# Designing a nanobody against a DUF3263 protein

The target is a DUF3263 domain-containing protein from Nocardioides, and the sequence used may cover just one domain of it. The binder is a nanobody (VHH) of 121 residues.

Target sequence: MPPTHADSGLTDVELDMLEFERAWFKYAGAKETQVHDRFGISSVRYYQQLKALIDRPEAMAADPMLVRRLLRLRERQRLHRSTGSRSSARQDH

Starting nanobody: QVQLVESGGGLVQAGGSLRLSCAASGFTIEYSNSYWYRQAPGKEREWVAAIRGFGSSTRYADSVKGRFTISRDNAKNTVYLQMNSLKPEDTAVYYCNVVKYRNLYTADDYWGQGTQVTVSA

Structure prediction before any mutation:
Amino acid sequence: MPPTHADSGLTDVELDMLEFERAWFKYAGAKETQVHDRFGISSVRYYQQLKALIDRPEAMAADPMLVRRLLRLRERQRLHRSTGSRSSARQDH
Amino acid sequence: QVQLVESGGGLVQAGGSLRLSCAASGFTIEYSNSYWYRQAPGKEREWVAAIRGFGSSTRYADSVKGRFTISRDNAKNTVYLQMNSLKPEDTAVYYCNVVKYRNLYTADDYWGQGTQVTVSA
């Protein structure tokens, strides 16, 4: 295995997660299917790891525009869940 | 069965070029991380180049930067190493390595059998 990318402080898989978030929509298939094919895990576990990653200063340093966008999306998701979705979990549409 | 097969090695004069190929069968290289390594006689195997499984992000060892280019063709299920401005110091067996994640911390690690590159002065 090659060494960790020294100027970012992130592992290759962590950098791959950021790059995937930047560009996943350019590829065929639902995001959940792509996550499974790319990383071998469920989307729930993927988002748990992504949440931890984007809180790290190394991730902000690597791609500040992406990380700020992801932090805003996460905060919007929390607000929807805390204010509007208490009686029904995820409604399919 | 999973298999990686390298080709394109040979004898070339210093300053010349070669293109190595690594064809995968039994799995899809799309989204897998792919690497080239080399091992000169009497030396440890050393990393040469990497291409990340998503996107086209590439990395190179300092000794080959600017001269070698790694690329991937998902339709042909093949990884390439274009080697330009070859030097006698590049003489080695070149190995393809493909890493496919099972999860964020566990991966399957596949290796080819290698292809000889010999650069004459």
């Amino acid at each position: 295995m090659p060494p960790t990318h020294a100027d970012s402080g992130l592992t290759d898989v962590e950098l791959d997660m950021l790059e995937f978030e930047r560009a996943w929509f350019k590829y065929a298939g639902a995001k959940e299917t792509q996550v499974h094919d790319r990383f071998g895990i469920s989307s729930v576990r993927y988002y748990q790891q992504l949440k931890a990653l984007i809180d790290r200063p190394e991730a902000m340093a690597a791609d500040p525009m992406l990380v700020r966008r992801l932090l805003r999306l996460r905060e919007r998701q929390r607000l929807h869940r805390s204010t509007g979705s208490r009686s029904s979990a995820r409604q399919d549409h | 069965q999973v298999q990686l097969v390298e080709s394109g090695g040979g004898l070339v004069q210093a300053g010349g070029s070669l293109r190595l190929s690594c064809a995968a069968s039994g799995f899809t290289i799309e989204y897998s991380n792919s690497y080239w390594y080399r091992q000169a006689p009497g030396k440890e195997r050393e990393w040469v180049a990497a291409i990340r499984g998503f996107g086209s992000s590439t990395r190179y060892a300092d000794s080959v930067k600017g001269r070698f280019t790694i690329s991937r063709d998902n339709a042909k299920n093949t990884v390439y190493l274009q080697m330009n401005s070859l030097k006698p110091e590049d003489t080695a067996v070149y190995y393809c390595n493909v890493v496919k994640y099972r999860n964020l911390y566990t991966a399957d690690d596949y290796w080819g059998q290698g292809t000889q590159v010999t650069v004459s002065a």

The site on the target includes the N-terminal loop (M1 to H5), a helical stretch rich in acidic residues (D12 to F20), a helix end and the loop after it (D37 to I41), and the helical residues Q49, A52 and L53. Numbering runs sequentially along each chain, not by an antibody scheme.

All structures and outcomes here come from structure prediction rather than measurement, so real binding may differ. Each variant is made from the best design so far and compared with it. Mutations are always in the binder.

## 1. Y35F/Y101R

Y35F removes a hydroxyl in CDR1, and Y101R puts a positive charge in CDR3. The starting nanobody cannot be placed reliably on the target, so neither tyrosine has known partners. Upon mutation, the complex is predicted to form about as readily. The placement stays uncertain, and the pair is not kept.

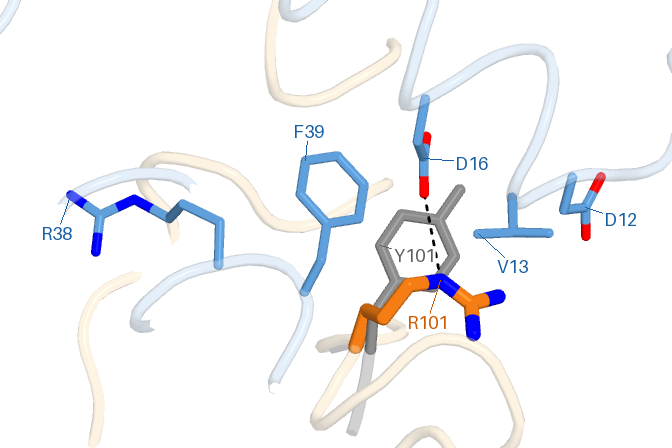
Y101R near target D12, V13, D16 and F39, with the old binder laid onto the new pose, the old side chain gray, the new one orange and target residues blue. In every panel, a dashed line is a polar contact in that particular model; the discussion ignores those that don't recur across predictions.

## 2. Y105R

Y105R replaces a CDR3 aromatic ring, whose contacts are unknown, with a flexible, charged chain. Relative to the starting design, it makes the nanobody a poorer predicted binder. There is no dependable binding geometry to explain why, and Y105 stays.

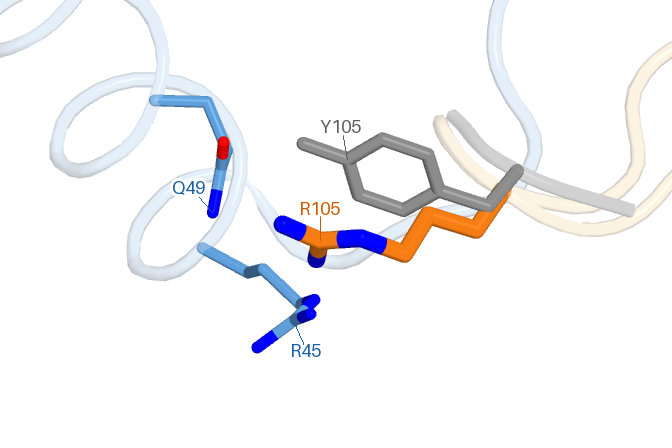
Y105R with target R45 and Q49.

## 3. Y101I

Y101I swaps the CDR3 tyrosine, still without assigned partners, for a branched aliphatic residue. The prediction is that this is probably a worse binder. Isoleucine lacks both ring and hydroxyl, but with the complex unresolved we cannot say which matters.

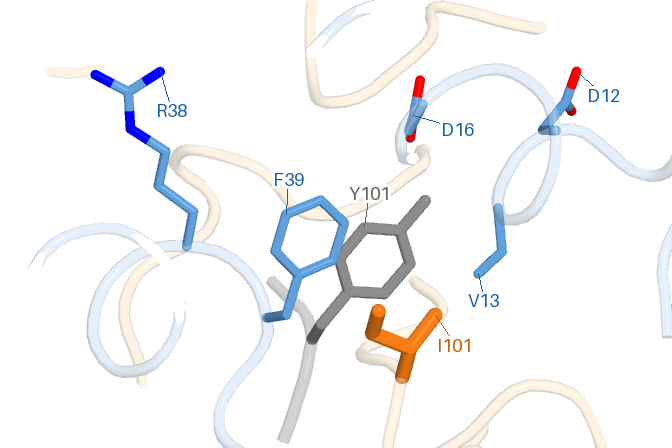
Y101I near target D12, V13, D16 and F39.

## 4. G53K/Y101F

G53K adds a long, positive side chain to CDR2, while Y101F removes the CDR3 hydroxyl. Neither original residue has reliable contacts. The pair is worth a look, because it impairs predicted binding. No clear docking emerges, and the two effects cannot be separated. Both mutations are dropped.

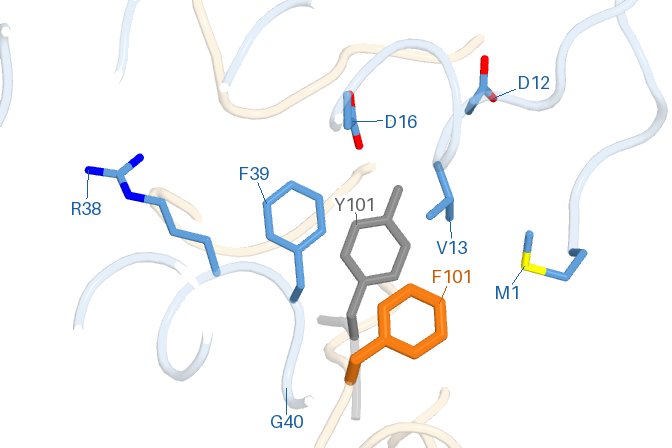
Y101F near target V13, D16, R38 and F39.

## 5. Y31N

Y31N trades a CDR1 ring of unknown role for a small amide. Incorporating it is expected to leave affinity about the same. The binder still has no settled position, so this says little about what residue 31 needs. Y31 is retained.

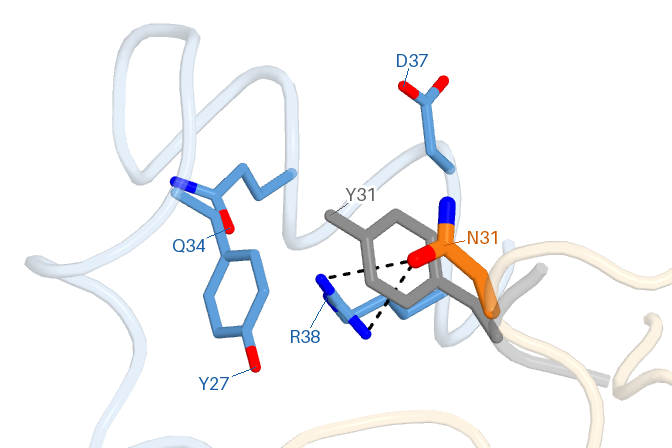
Y31N with target Y27, Q34, D37 and R38.

## 6. R52T

R52T shortens a CDR2 side chain and removes its charge, with the arginine's partners as yet undefined. For this variant, predicted association is disfavored relative to the starting design. Losing a positive charge could hurt against an acidic site, though no trustworthy structure supports that inference here.

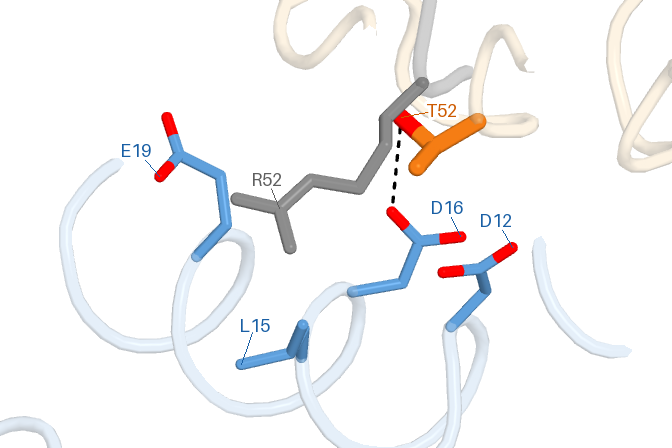
R52T with target D12, L15, D16 and E19.

## 7. S57T

S57T adds a methyl group to a CDR2 serine whose contacts are also unknown. Upon this change, the complex is predicted to form less readily. The pose remains too uncertain to supply a reason, and the starting design is still the best so far.

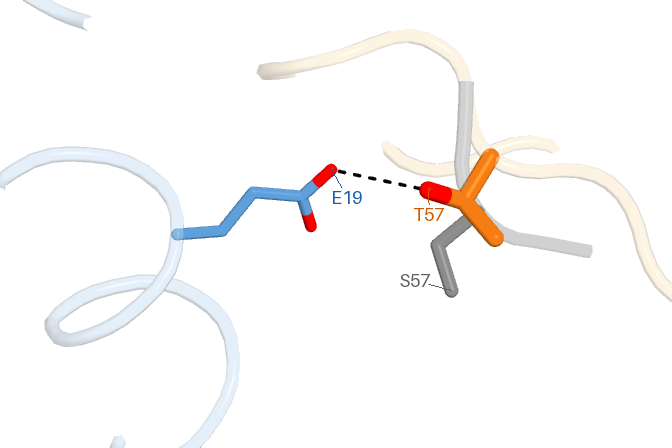
S57T with target E19.

## 8. G55P

G55P replaces the most flexible residue with the most constrained one in CDR2. The glycine has no established contacts. Relative to the starting design, the mutation makes the nanobody a far better predicted binder.

The complex now has a well-defined pose, with P55 resting against target F20 and A23. Proline probably holds the loop in a shape that suits the site, while offering a small nonpolar surface. G55P is carried forward.

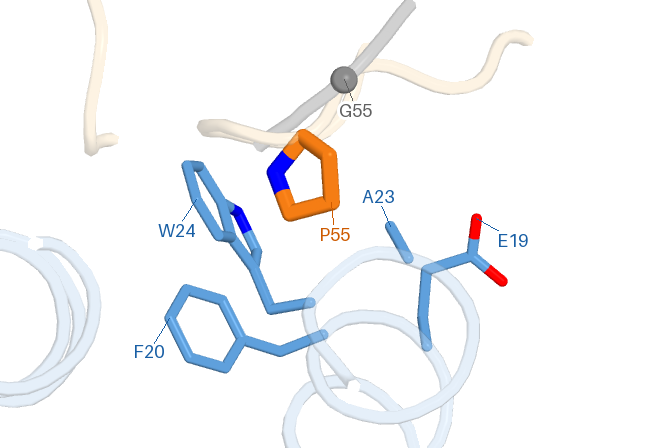
G55P with target E19, F20, A23 and W24, the old binder laid onto the new pose.

## 9. R52Y

In the new best design, binder R52 forms a salt bridge with target D16. R52Y puts a neutral aromatic residue there. This variant is probably a far worse binder, according to the prediction, and its pose becomes unreliable. Tyrosine can donate a hydrogen bond but cannot pair charges with aspartate, which likely accounts for the loss. R52 stays.

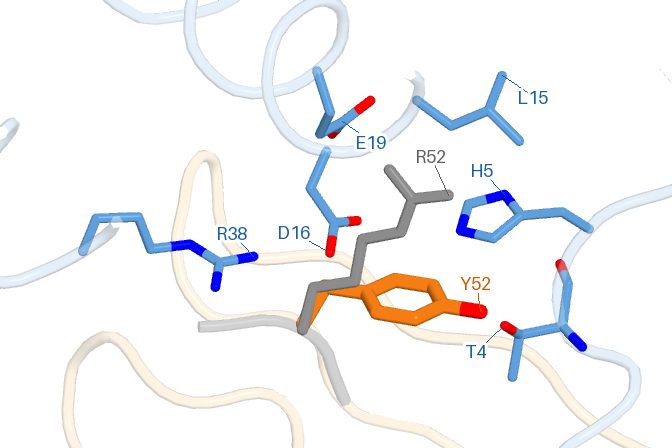
R52Y near target L15, D16 and E19, the variant laid onto the earlier design's pose.

## 10. A50G/Y101F

A50G trims a CDR2 residue with no persistent target contact. Y101F alters a tyrosine that lies against target V13, D16 and F39 and hydrogen-bonds to D16 and the V13 backbone. Together they impair predicted binding.

G50 makes no lasting contact either. F101 still touches V13 and F39 but loses the hydrogen bonds, and binder R52 gains a salt bridge with target E19. The missing hydroxyl is a plausible cause, although glycine could also loosen the fold. Neither mutation is kept.

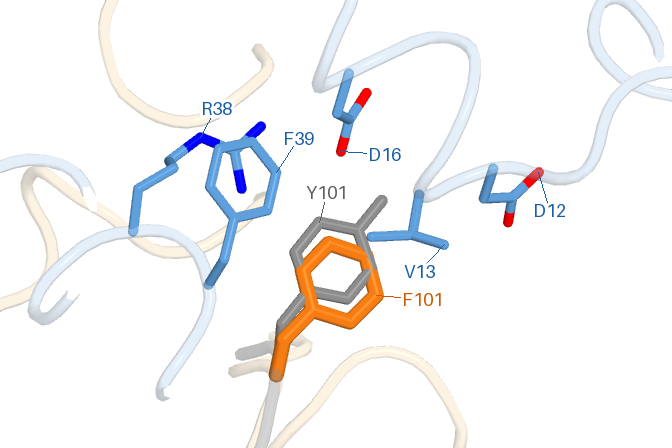
Y101F with target D12, V13, D16 and F39.

## 11. F54I/N103G

F54I changes a CDR2 residue that leans on target F20 and Q34 and hydrogen-bonds through its backbone to R38. N103G changes a CDR3 residue that only grazes target F39 and I41. Incorporating both is expected to boost affinity.

I54 nestles among target D16, E19, F20 and R38, and G103 makes a backbone-to-backbone hydrogen bond with F39. Elsewhere, binder Y35 gains a hydrogen bond and R59 a salt bridge to target D12, while R52 adds a salt bridge to E19. Binder Y31 and N33 lose hydrogen bonds to R38, and P55 leaves F20.

The smaller residues may let both loops seat more closely, but neither can be credited alone. Both are carried forward.

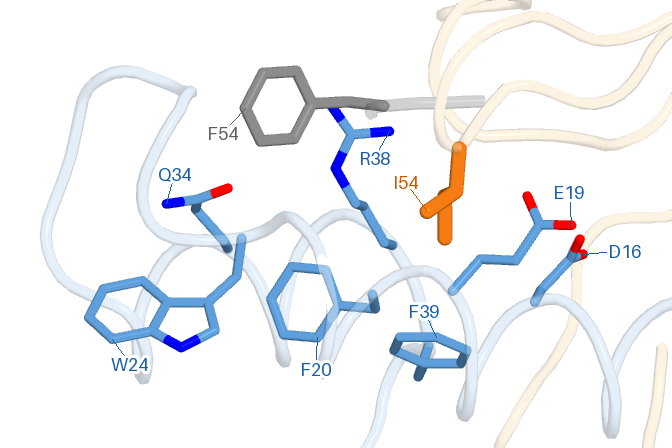
F54I with target D16, E19, F20, Q34 and R38.

## 12. Y105I

Binder Y105 in CDR3 lies against target Q49, and Y105I replaces its ring with a shorter, branched chain. Predicted association is strongly disfavored relative to the best design so far.

I105 hardly reaches Q49, and binder I54 loses contact with target E19. A broad, flat ring probably covers the glutamine in a way that neither isoleucine nor the earlier arginine can. Y105 is retained.

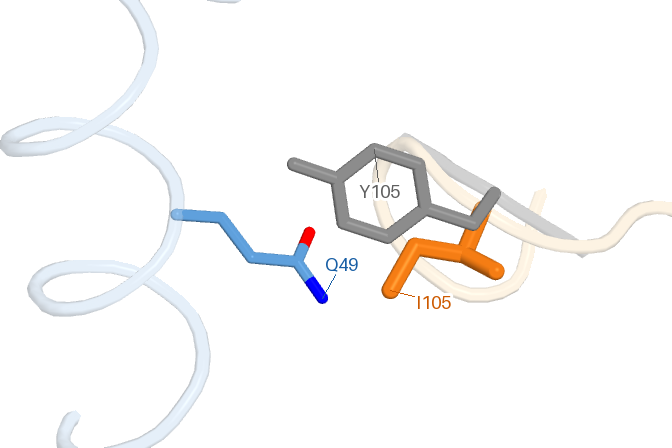
Y105I with target Q49.

## 13. R59L/Y101N

R59L removes a CDR2 arginine that forms a salt bridge with target D12 and both touches and hydrogen-bonds to H5. Y101N removes the ring lying on target V13. Upon these mutations, the complex is predicted to form far less readily.

The binder can no longer be placed with confidence. Leucine cannot make the polar contacts, and asparagine offers little nonpolar surface, so either could be responsible. The pair is dropped.

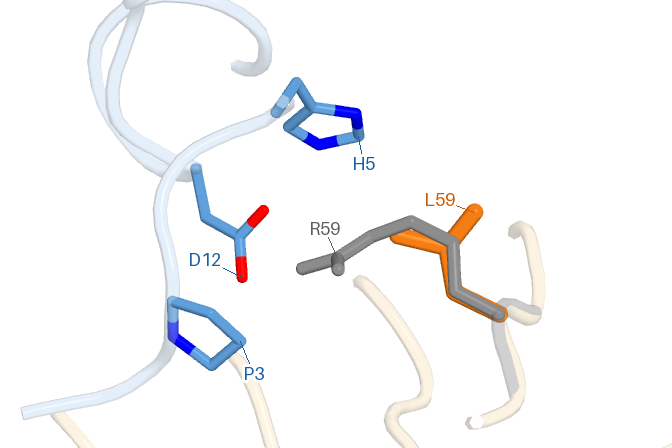
R59L with target P3, H5 and D12, the variant laid onto the earlier design's pose.

## 14. R52N

Binder R52 now touches target D12 and forms salt bridges with D16 and E19. R52N substitutes a short, neutral amide. Relative to the best design so far, this makes the nanobody a far poorer predicted binder, with no defined pose.

Threonine, tyrosine and asparagine all fare worse than arginine here. The likely requirement is a long, positive side chain that reaches the acidic helix.

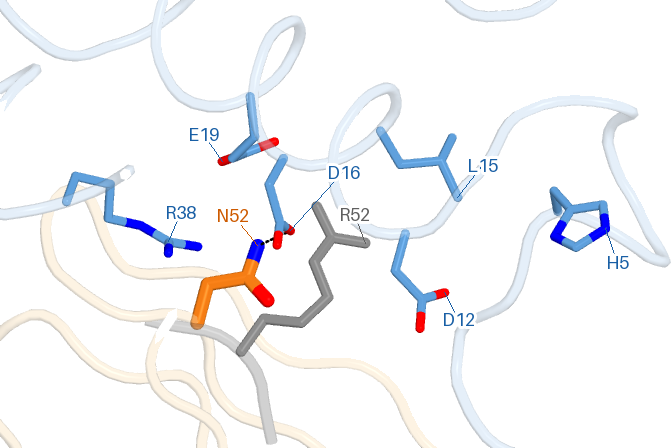
R52N near target D12, L15, D16 and E19.

## 15. Y35L/I54W

Y35L replaces a CDR1 tyrosine that contacts target P2 and D12 and hydrogen-bonds to D12. I54W enlarges the residue sitting among target D16, E19, F20 and R38. The prediction marks this as probably a far worse binder.

The docking becomes uncertain. Leucine cannot supply the hydrogen bond, and tryptophan may be too bulky, but the variant does not distinguish these explanations. Neither mutation is kept.

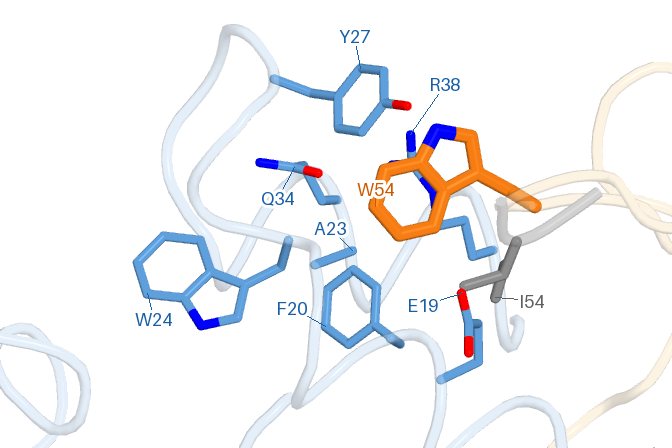
I54W near target E19, F20, W24 and R38.

## 16. I54Y

I54Y puts a ring and a hydroxyl in place of the isoleucine that contacts target D16, E19, F20 and R38. It is instructive because it leaves predicted binding about where it was.

Y54 keeps E19, F20 and R38, exchanges D16 for Y27, and hydrogen-bonds to the backbone of target A23. Binder R52 also reaches target L15, and R59 bonds to the P3 backbone. The gains may just offset the lost fit against D16, so extra contacts need not mean a better design. I54 stays.

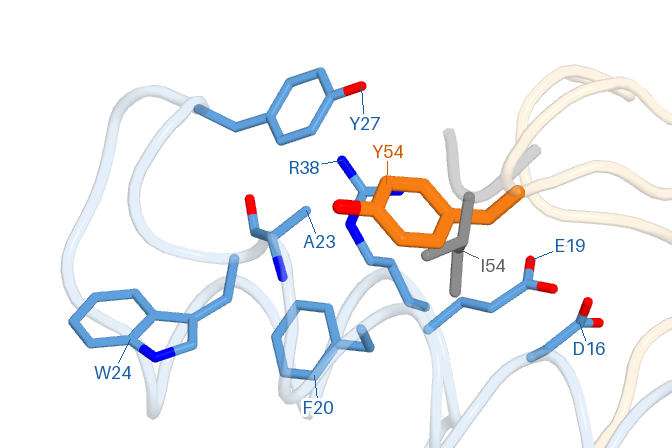
I54Y with target E19, F20, A23, Y27 and R38.

## 17. E30D/I54V

E30D shortens a CDR1 glutamate that just brushes target R38. I54V removes a carbon from the side chain lying against target D16, E19, F20 and R38. Incorporating both is not expected to alter affinity appreciably.

D30 has no stable contact, V54 keeps all its partners except E19, and binder R59 loses its contacts with target H5. Position 54 seems to tolerate some range of size. The best design so far is unchanged.

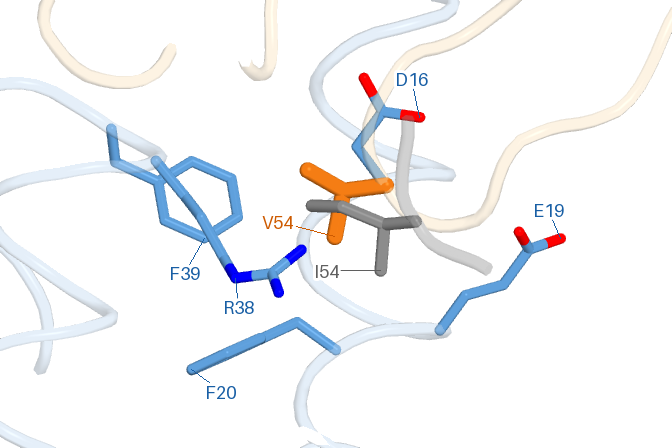
I54V with target D16, E19, F20, R38 and F39.

## 18. N33S

Binder N33 in CDR1 hydrogen-bonds to target D16, and N33S makes this side chain smaller. For the binder carrying N33S, predicted association is favored over the best design so far.

S33 only lightly touches target D12 and D16. However, binder Y101 and the G53 backbone now hydrogen-bond to D16, and R52 gains contact with L15 while giving up its salt bridge to E19. Serine probably makes room for its neighbors to close around D16. The mutation is kept.

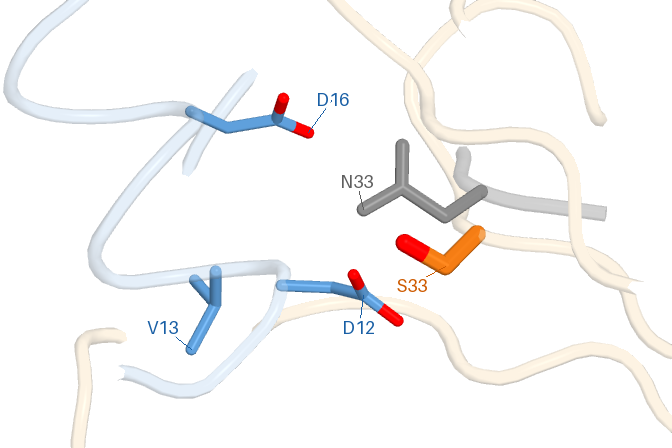
N33S with target D12, V13 and D16.

## What this target wants

The best design overall carries N33S/F54I/G55P/N103G. It is a far better predicted binder than the starting nanobody, and its interface is modelled with confidence.

Final nanobody: QVQLVESGGGLVQAGGSLRLSCAASGFTIEYSSSYWYRQAPGKEREWVAAIRGIPSSTRYADSVKGRFTISRDNAKNTVYLQMNSLKPEDTAVYYCNVVKYRGLYTADDYWGQGTQVTVSA

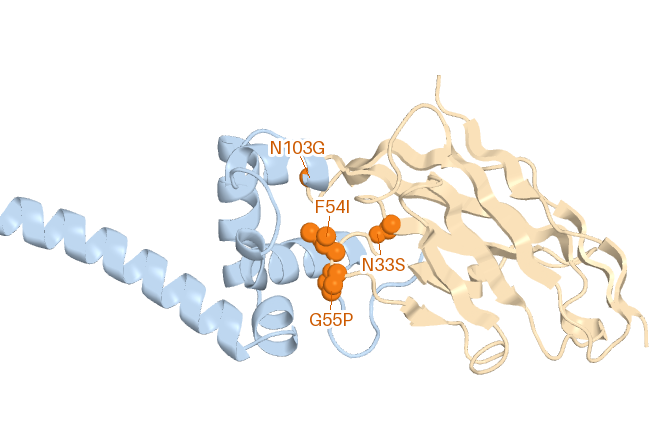
The whole final complex, with the target pale blue, the binder pale orange and side chains that differ from the start as orange spheres.

The predictions favor positive charges and hydrogen-bond donors around target D12 and D16. Binder R52 pairs with D16, which also accepts hydrogen bonds from Y101 and the backbones of G53 and I54. Binder R59 and Y35 engage D12, although they are mutated only alongside other residues. A small serine at position 33 appears to leave room for this network.

In CDR2, they favor proline at 55 and a largely nonpolar residue at 54 against target F20 and R38, with isoleucine and tyrosine about equal. In CDR3, the favored design has G103 bonded to the target F39 backbone and the Y105 ring on Q49. Binder L104 lies among target V13, E14, M17, Q49 and L53, while framework Y37 and W47 meet the target's N-terminal loop, but these positions are untested.

The clearest predicted liabilities are a neutral replacement for R52 and loss of the ring at 105. Replacing Y101 also calls for caution, since no variant that does so improves predicted binding.